# Designing a minibinder against Vairimorpha glutathione peroxidase

The target is glutathione peroxidase from Vairimorpha.

Target sequence: MSDFYSLSALDTSKSLVDLSSYKDNLLIISNVASDCGLTKSNYTSFKLLIDEYYDKGLRILLFPCSQFLNQESGDIESIKKRVEEISPKLILFDKIDVMGSKQDPIFKYLRSNEPSGWFNFVKWNFMKWVVKDGKVLKRFGPTEIIKSEDISQYFSK

Starting binder sequence: QRERILRDLKRAYGDNEEIYSFLLMLFLMGEQNPKFALAEDDVAEMLDIFGRFYPKFKSGYAEYRKRKGIEGLITAQQFVQYAAEVNQ

All the structures and effects on binding described here are computed predictions, and none has been measured.

## Round 1: p.Phe36Met

What happens when p.Phe36Met puts a flexible chain in place of a ring in the loop between the binder's second and third helices? Predicted affinity rises, and this becomes the working design.

Methionine lies against the target's Met99 and Gly100, just as phenylalanine did. Elsewhere, binder Gln32 leaves target Leu69 and hydrogen-bonds to the backbone of target Ser66, while binder Ser21 loses its hydrogen bond to target Lys123. A pliable side chain may settle more easily on this surface, but the contacts offer no clear explanation.

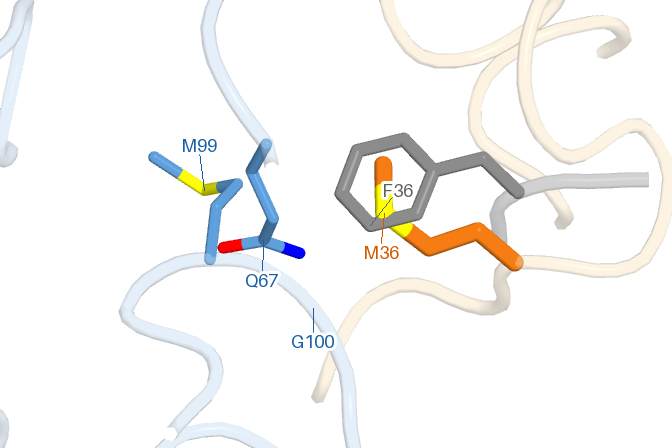
Close-up of p.Phe36Met, with the old side chain in gray, the new one in orange, and target Gln67, Met99 and Gly100 in blue. Only one of the repeated predictions is pictured each time, with dashes for its possible hydrogen bonds; only those that persist from model to model count as bonds in the text.

## Round 2: p.Leu28Ile and p.Ala39Gln

How does the binder fare with p.Leu28Ile in helix 2 and p.Ala39Gln in the loop? The pair scores below the working design and is dropped.

Isoleucine keeps leucine's contact with target Leu69. Alanine only grazed the target, whereas glutamine rests on Ser101 and hydrogen-bonds to Gln103, Lys108 and the Gly100 backbone. Binder Gln32 loses its bond to target Ser66. Either substitution could be responsible, but new hydrogen bonds evidently do not guarantee a gain, perhaps because polar groups must shed water to form them.

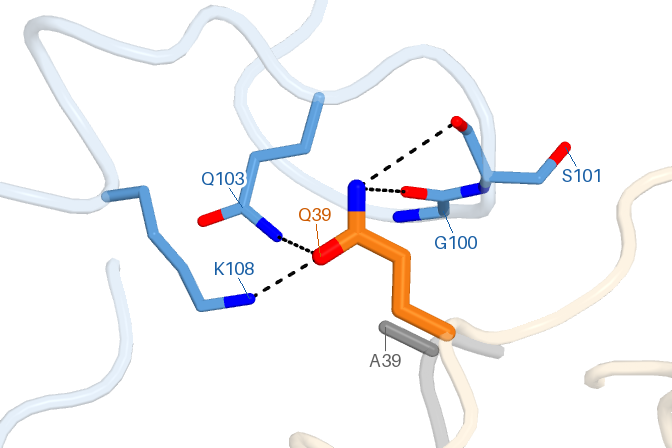
Close-up of p.Ala39Gln with target Gly100, Ser101, Gln103 and Lys108.

## Round 3: p.Glu18Met and p.Ala37His

What comes of combining p.Glu18Met in helix 2 with p.Ala37His in the loop? The modelled interaction gets weaker, so neither is kept.

Binder Glu18 lay against target Trp118, Phe119 and Lys123 and formed a salt bridge with the lysine. Methionine retains the aromatic neighbours but loses Lys123. His37 preserves the backbone-to-backbone hydrogen bond with target Ser101 and adds a further bond to that serine. The lost charge pair is a plausible cost, although the histidine's share is unknown.

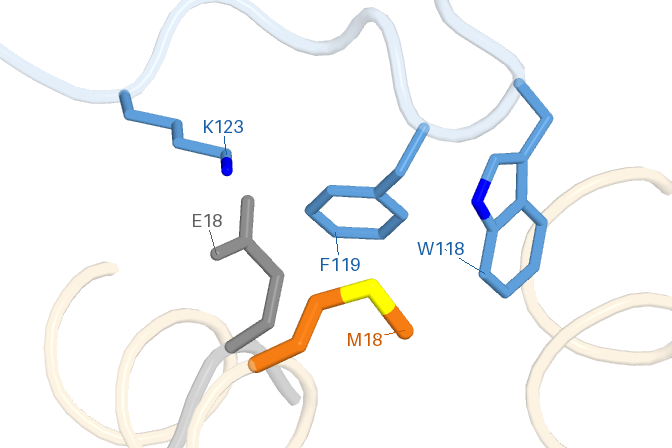
Close-up of p.Glu18Met with target Trp118, Phe119 and Lys123.

## Round 4: p.Met29Phe

What does p.Met29Phe, one hydrophobic residue for another, do in helix 2? It is expected to reduce affinity sharply, and Met29 stays.

The binder's methionine nestles against target Gln67, Phe68 and Met99. With phenylalanine, the binder cannot be placed reliably on the target, so there are no new contacts to interpret. One possibility is that a slender chain fits here and a broad, rigid ring does not.

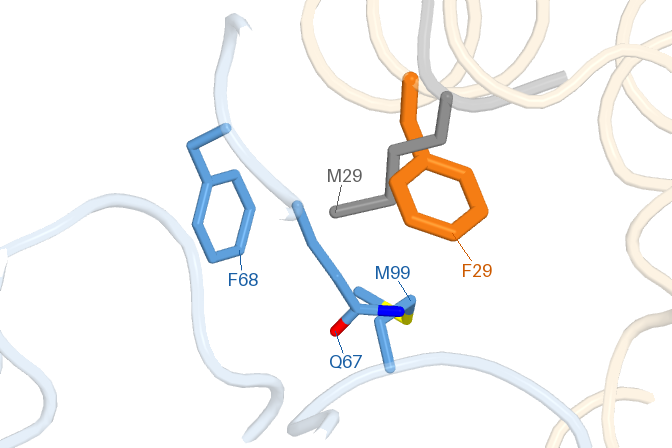
Close-up of p.Met29Phe with target Gln67, Phe68 and Met99.

## Round 5: p.Ala37Asp and p.Glu45Tyr

Where do p.Ala37Asp in the loop and p.Glu45Tyr in helix 3 take the design? Together they are predicted to stabilize the complex, and both enter the working design.

Asp37 keeps the backbone pairing with target Ser101 and adds a side-chain hydrogen bond to it. Binder Glu45 had a salt bridge with target Arg111 and touched Phe121. Tyrosine gives up the bridge, lies against Asn120 and Phe121, and hydrogen-bonds to the backbone of Trp118 and Asn120. A ring tipped with a hydroxyl seems well suited to a loop offering both aromatic surface and exposed backbone, but the credit belongs to the pair.

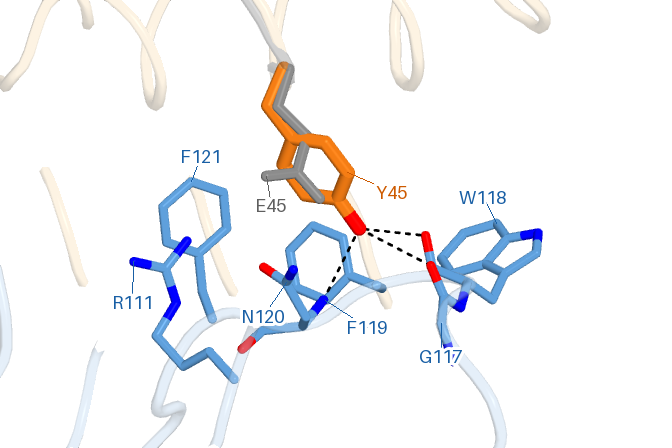
Close-up of p.Glu45Tyr with target Arg111, Trp118, Phe119, Asn120 and Phe121.

## Round 6: p.Phe22Arg and p.Gln32Asn

How does helix 2 respond to p.Phe22Arg together with p.Gln32Asn? Predicted affinity falls steeply, and the pair is discarded.

Binder Phe22 sits in a hydrophobic cluster made of target Met99, Phe119 and Phe121. Arginine still reaches the rings, but it loses Met99 and brings a positive charge close to target Lys123. The salt bridge from binder Glu18 to that lysine also disappears. Asn32 settles on target Leu69, which glutamine was only brushing. Repulsion and poorer hydrophobic packing at position 22 are likely causes, though this round cannot separate the substitutions.

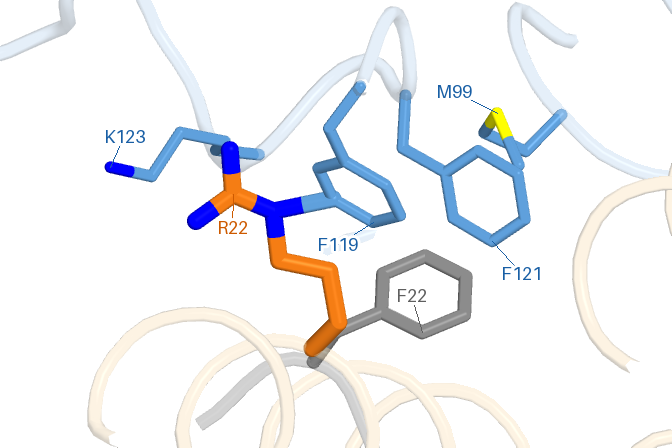
Close-up of p.Phe22Arg with target Met99, Phe119, Phe121 and Lys123.

## Round 7: p.Phe22Val

What if the same position takes a small, uncharged side chain, through p.Phe22Val alone? This scores far below the working design, which keeps Phe22.

Valine touches target Phe121 but falls short of Met99 and Phe119. Binder Met25 and Gln32 pick up contacts, while binder Asp42 loses a hydrogen bond to target Gln103, and Tyr45 loses one to the target's Asn120 backbone. Being hydrophobic is apparently not enough here. Taken with the arginine result, this suggests that the cluster needs a large nonpolar side chain to span it.

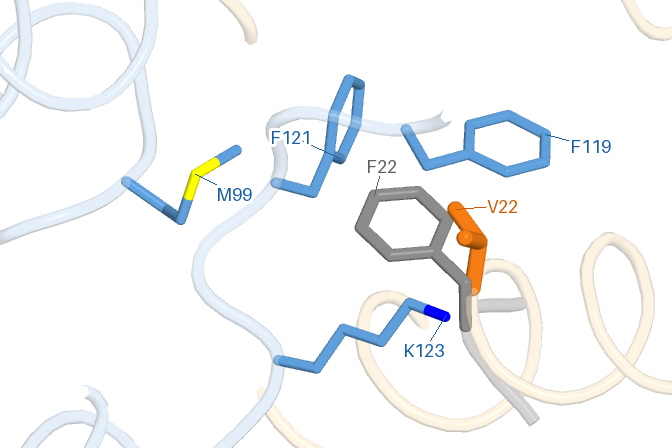
Close-up of p.Phe22Val with target Met99, Phe119, Phe121 and Lys123.

## Round 8: p.Leu38Phe

What is the effect of a ring in the binder's loop, introduced by p.Leu38Phe? The substitution is expected to enhance affinity and joins the working design.

Leucine only skimmed target Gly100 and Ser101. Phenylalanine packs against Met99, Gly100 and Phe121, reaching the same cluster as binder Phe22. Binder Tyr45 and Ile49 also gain contact with target Phe119, while binder Glu18 loses it and Met36 moves off target Gly100. The ring probably fills space that leucine left open, helped by glycine's lack of a side chain.

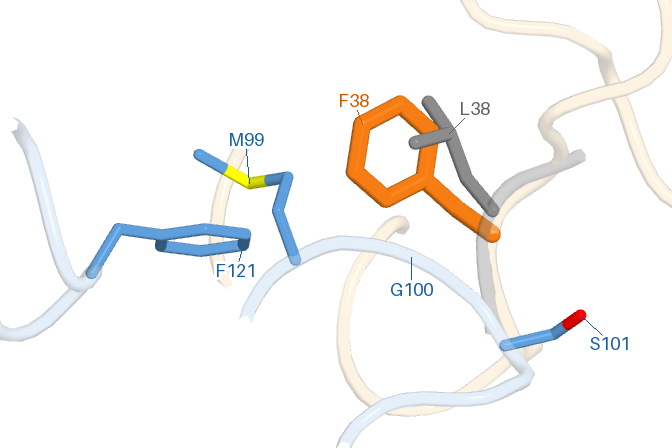
Close-up of p.Leu38Phe with target Met99, Gly100, Ser101 and Phe121.

## Round 9: p.Phe38Met and p.Ala39Ser

How do the neighbouring loop substitutions p.Phe38Met and p.Ala39Ser play out? The modelled interaction gets much weaker, and neither is carried forward.

Met38 makes only glancing contact with target Met99 and Gly100 and misses Phe121. Ser39, like alanine, hardly engages the target. Binder Asp37 exchanges its backbone pairing with target Ser101 for a side-chain bond to that backbone, and binder Asp42 loses its salt bridge to target Lys108. Removal of the ring is the likelier cause, though serine may contribute.

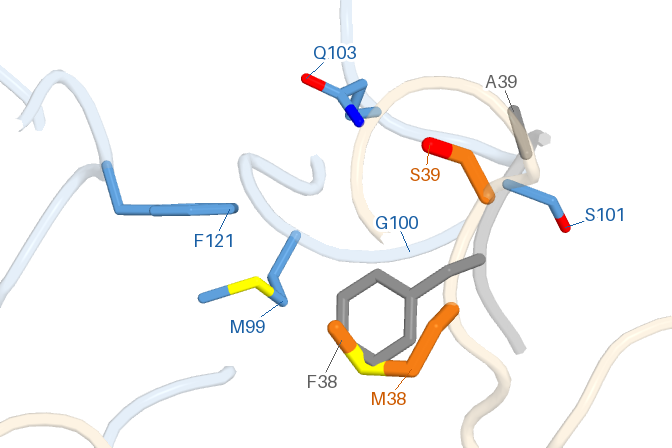
Close-up of p.Phe38Met and p.Ala39Ser with target Met99, Gly100, Ser101, Gln103 and Phe121.

## Round 10: p.Asp42Glu and p.Phe53Val

What follows from making p.Asp42Glu and p.Phe53Val together in helix 3? They are predicted to destabilize the complex severely, so the working design is unchanged.

Binder Asp42 forms salt bridges with target Lys108 and Arg111, hydrogen-bonds to Gln103 and touches Phe121. Glutamate keeps Gln103 and Phe121, but bonds to the Gly100 backbone and forms no salt bridge. Binder Phe53 rested on target Trp118, whereas valine makes no lasting contact. Binder Glu18 also leaves Trp118 and pairs with target Arg139. Separate parts of the interface are disturbed, and either could matter.

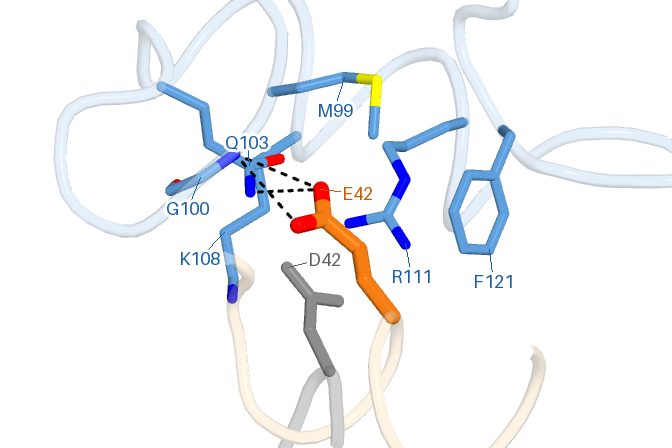
Close-up of p.Asp42Glu with target Gly100, Gln103, Lys108, Arg111 and Phe121.

## Round 11: p.Phe22Val

How does p.Phe22Val behave now that the binder carries Phe38? Predicted affinity falls, though less steeply than before, and Phe22 remains.

This time valine touches target Phe119 and loses Met99 and Phe121. Binder Met25 shifts from target Trp124 to Lys123, and binder Leu26 loses contact with target Met99. Phe38 may cushion the loss by covering part of the same cluster, but it does not appear to replace the ring at position 22.

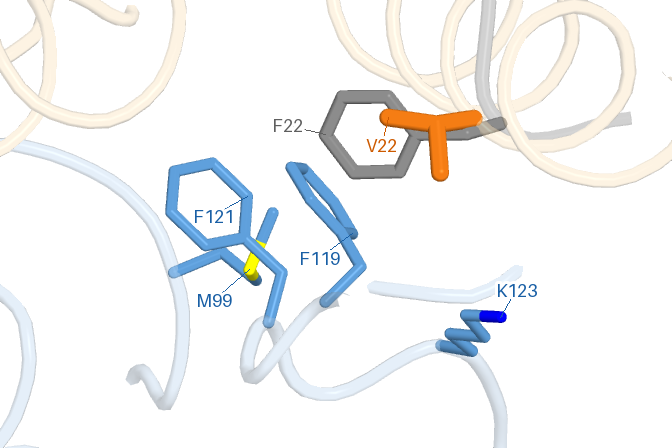
Close-up of p.Phe22Val with target Met99, Phe119, Phe121 and Lys123.

## Round 12: p.Asp42Asn

What happens when p.Asp42Asn keeps the side chain's size and removes its charge? The variant scores far below the working design and is set aside.

Asparagine still touches target Phe121 and hydrogen-bonds to Arg111, but the salt bridges and the bond to Gln103 are gone. Helix 2 of the binder also loses some packing against target Phe68, Leu69 and Met99. Because the shape is so similar, the result points to the negative charge as important beside the target's Lys108 and Arg111.

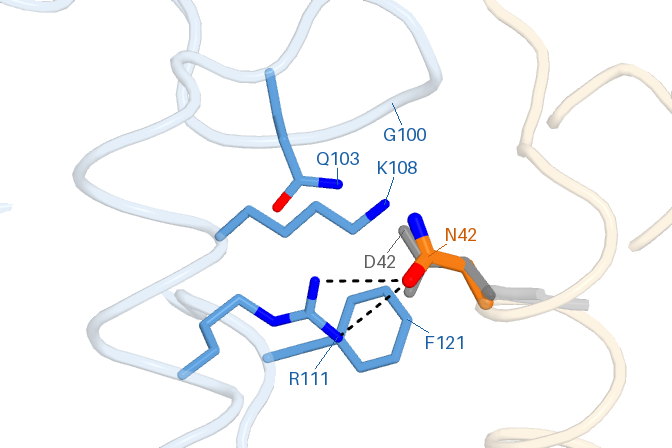
Close-up of p.Asp42Asn with target Gln103, Lys108, Arg111 and Phe121.

## Round 13: p.Asp42Glu

And what of p.Asp42Glu alone, which keeps the charge and lengthens the chain? It is expected to reduce affinity, so Asp42 stays.

Glutamate again bonds to target Gln103 and the Gly100 backbone, and it lies against Gly100 and Phe121, with no bridge to Lys108 or Arg111. The extra carbon seems to carry the charge out of position, so both charge and length appear to matter. The drop is smaller than in round 10, which suggests that p.Phe53Val added a cost of its own there.

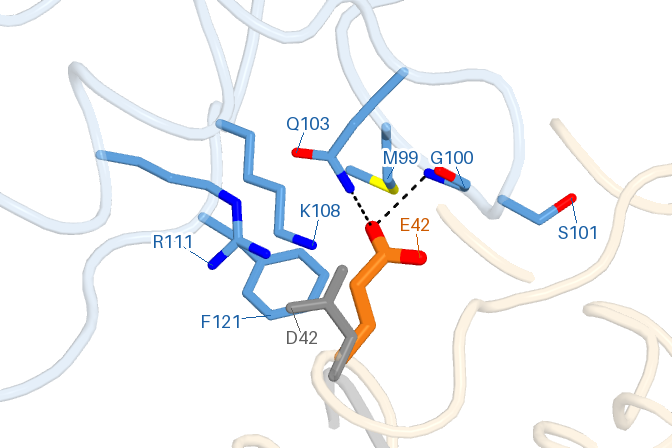
Close-up of p.Asp42Glu with target Gly100, Gln103, Lys108, Arg111 and Phe121.

## Round 14: p.Ile49Glu

What difference does a charge make further along helix 3, with p.Ile49Glu? Predicted affinity is essentially unchanged, and the working design retains Ile49.

Like isoleucine, glutamate lies against target Trp118 and Phe119, and it adds a hydrogen bond to the tryptophan. Meanwhile, binder Glu18 loses its own bond to Trp118, binder Phe38 slips off target Phe121, and binder Gln32 leaves target Leu69. The gains and losses may cancel, with glutamate's carbon chain standing in for some of isoleucine's surface.

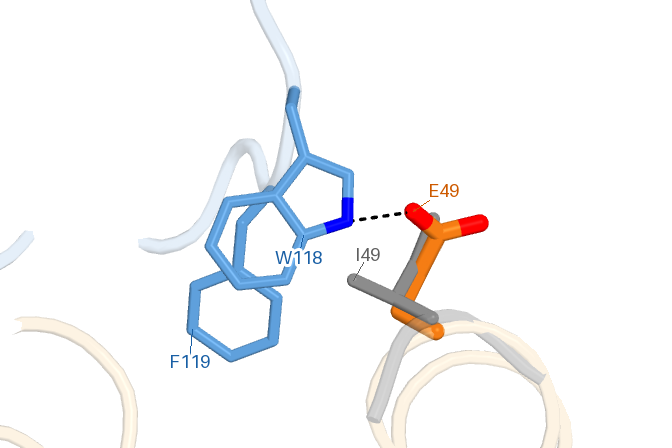
Close-up of p.Ile49Glu with target Trp118 and Phe119.

## Round 15: p.Phe38Asn

How does the loop take to a small polar residue, introduced by p.Phe38Asn? The modelled interaction becomes far weaker, and Phe38 is kept.

Asparagine has no stable contact with the target, leaving behind Met99, Gly100 and Phe121, and the binder shifts position. Binder Asp37 loses its backbone pairing with target Ser101, and binder Tyr45 comes away from target Phe119. Leucine, methionine and asparagine all fail to pack here as phenylalanine does, which suggests that the ring anchors the loop.

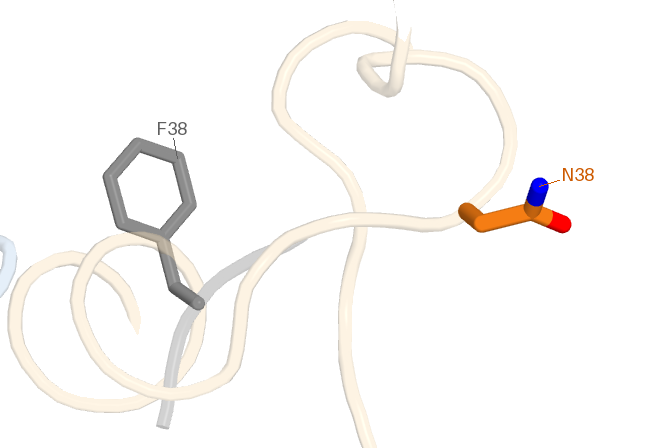
Close-up of p.Phe38Asn, with the previous binder overlaid on the new model.

## The resulting design

The best design is the one from round 8, carrying p.Phe36Met, p.Ala37Asp, p.Leu38Phe and p.Glu45Tyr. It scores far above the starting binder, and its interface is predicted with confidence.

Final binder sequence: QRERILRDLKRAYGDNEEIYSFLLMLFLMGEQNPKMDFAEDDVAYMLDIFGRFYPKFKSGYAEYRKRKGIEGLITAQQFVQYAAEVNQ

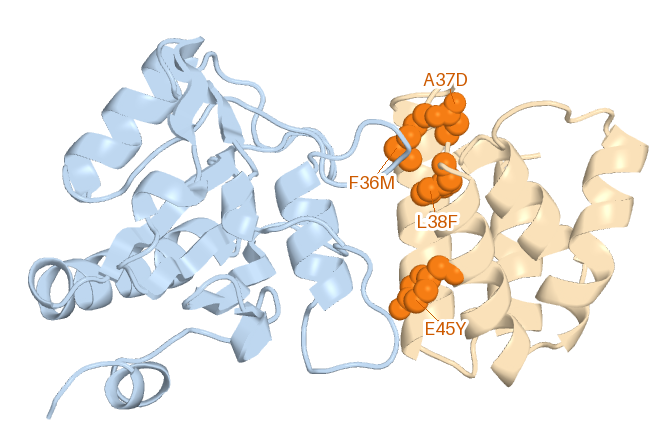
The whole final complex, with the target in pale blue, the binder in pale orange, and the side chains that differ from the start as orange spheres.

## What this target wants from a binder

The predictions favor large aromatic side chains at binder positions 22 and 38, which together cover the target's cluster of Met99, Phe119 and Phe121. They also favor aspartate at binder position 42, where a short acidic side chain meets target Lys108 and Arg111. Methionine is preferred to phenylalanine at binder position 29, against target Gln67, Phe68 and Met99, and at position 36 in the loop.

Binder Asp37 and Tyr45 are favored as a pair, bonding to target Ser101 and to the backbone around Asn120 respectively. Binder Phe53 is probably worth keeping on target Trp118, while position 49 accepts either isoleucine or glutamate.

The predictions argue against smaller or polar residues at binder positions 22 and 38, a ring at position 29, and a longer or neutral side chain at position 42. A positive charge near target Lys123 also looks unfavorable, as does trading hydrophobic packing or well-placed salt bridges for extra hydrogen bonds without checking what the exchange costs.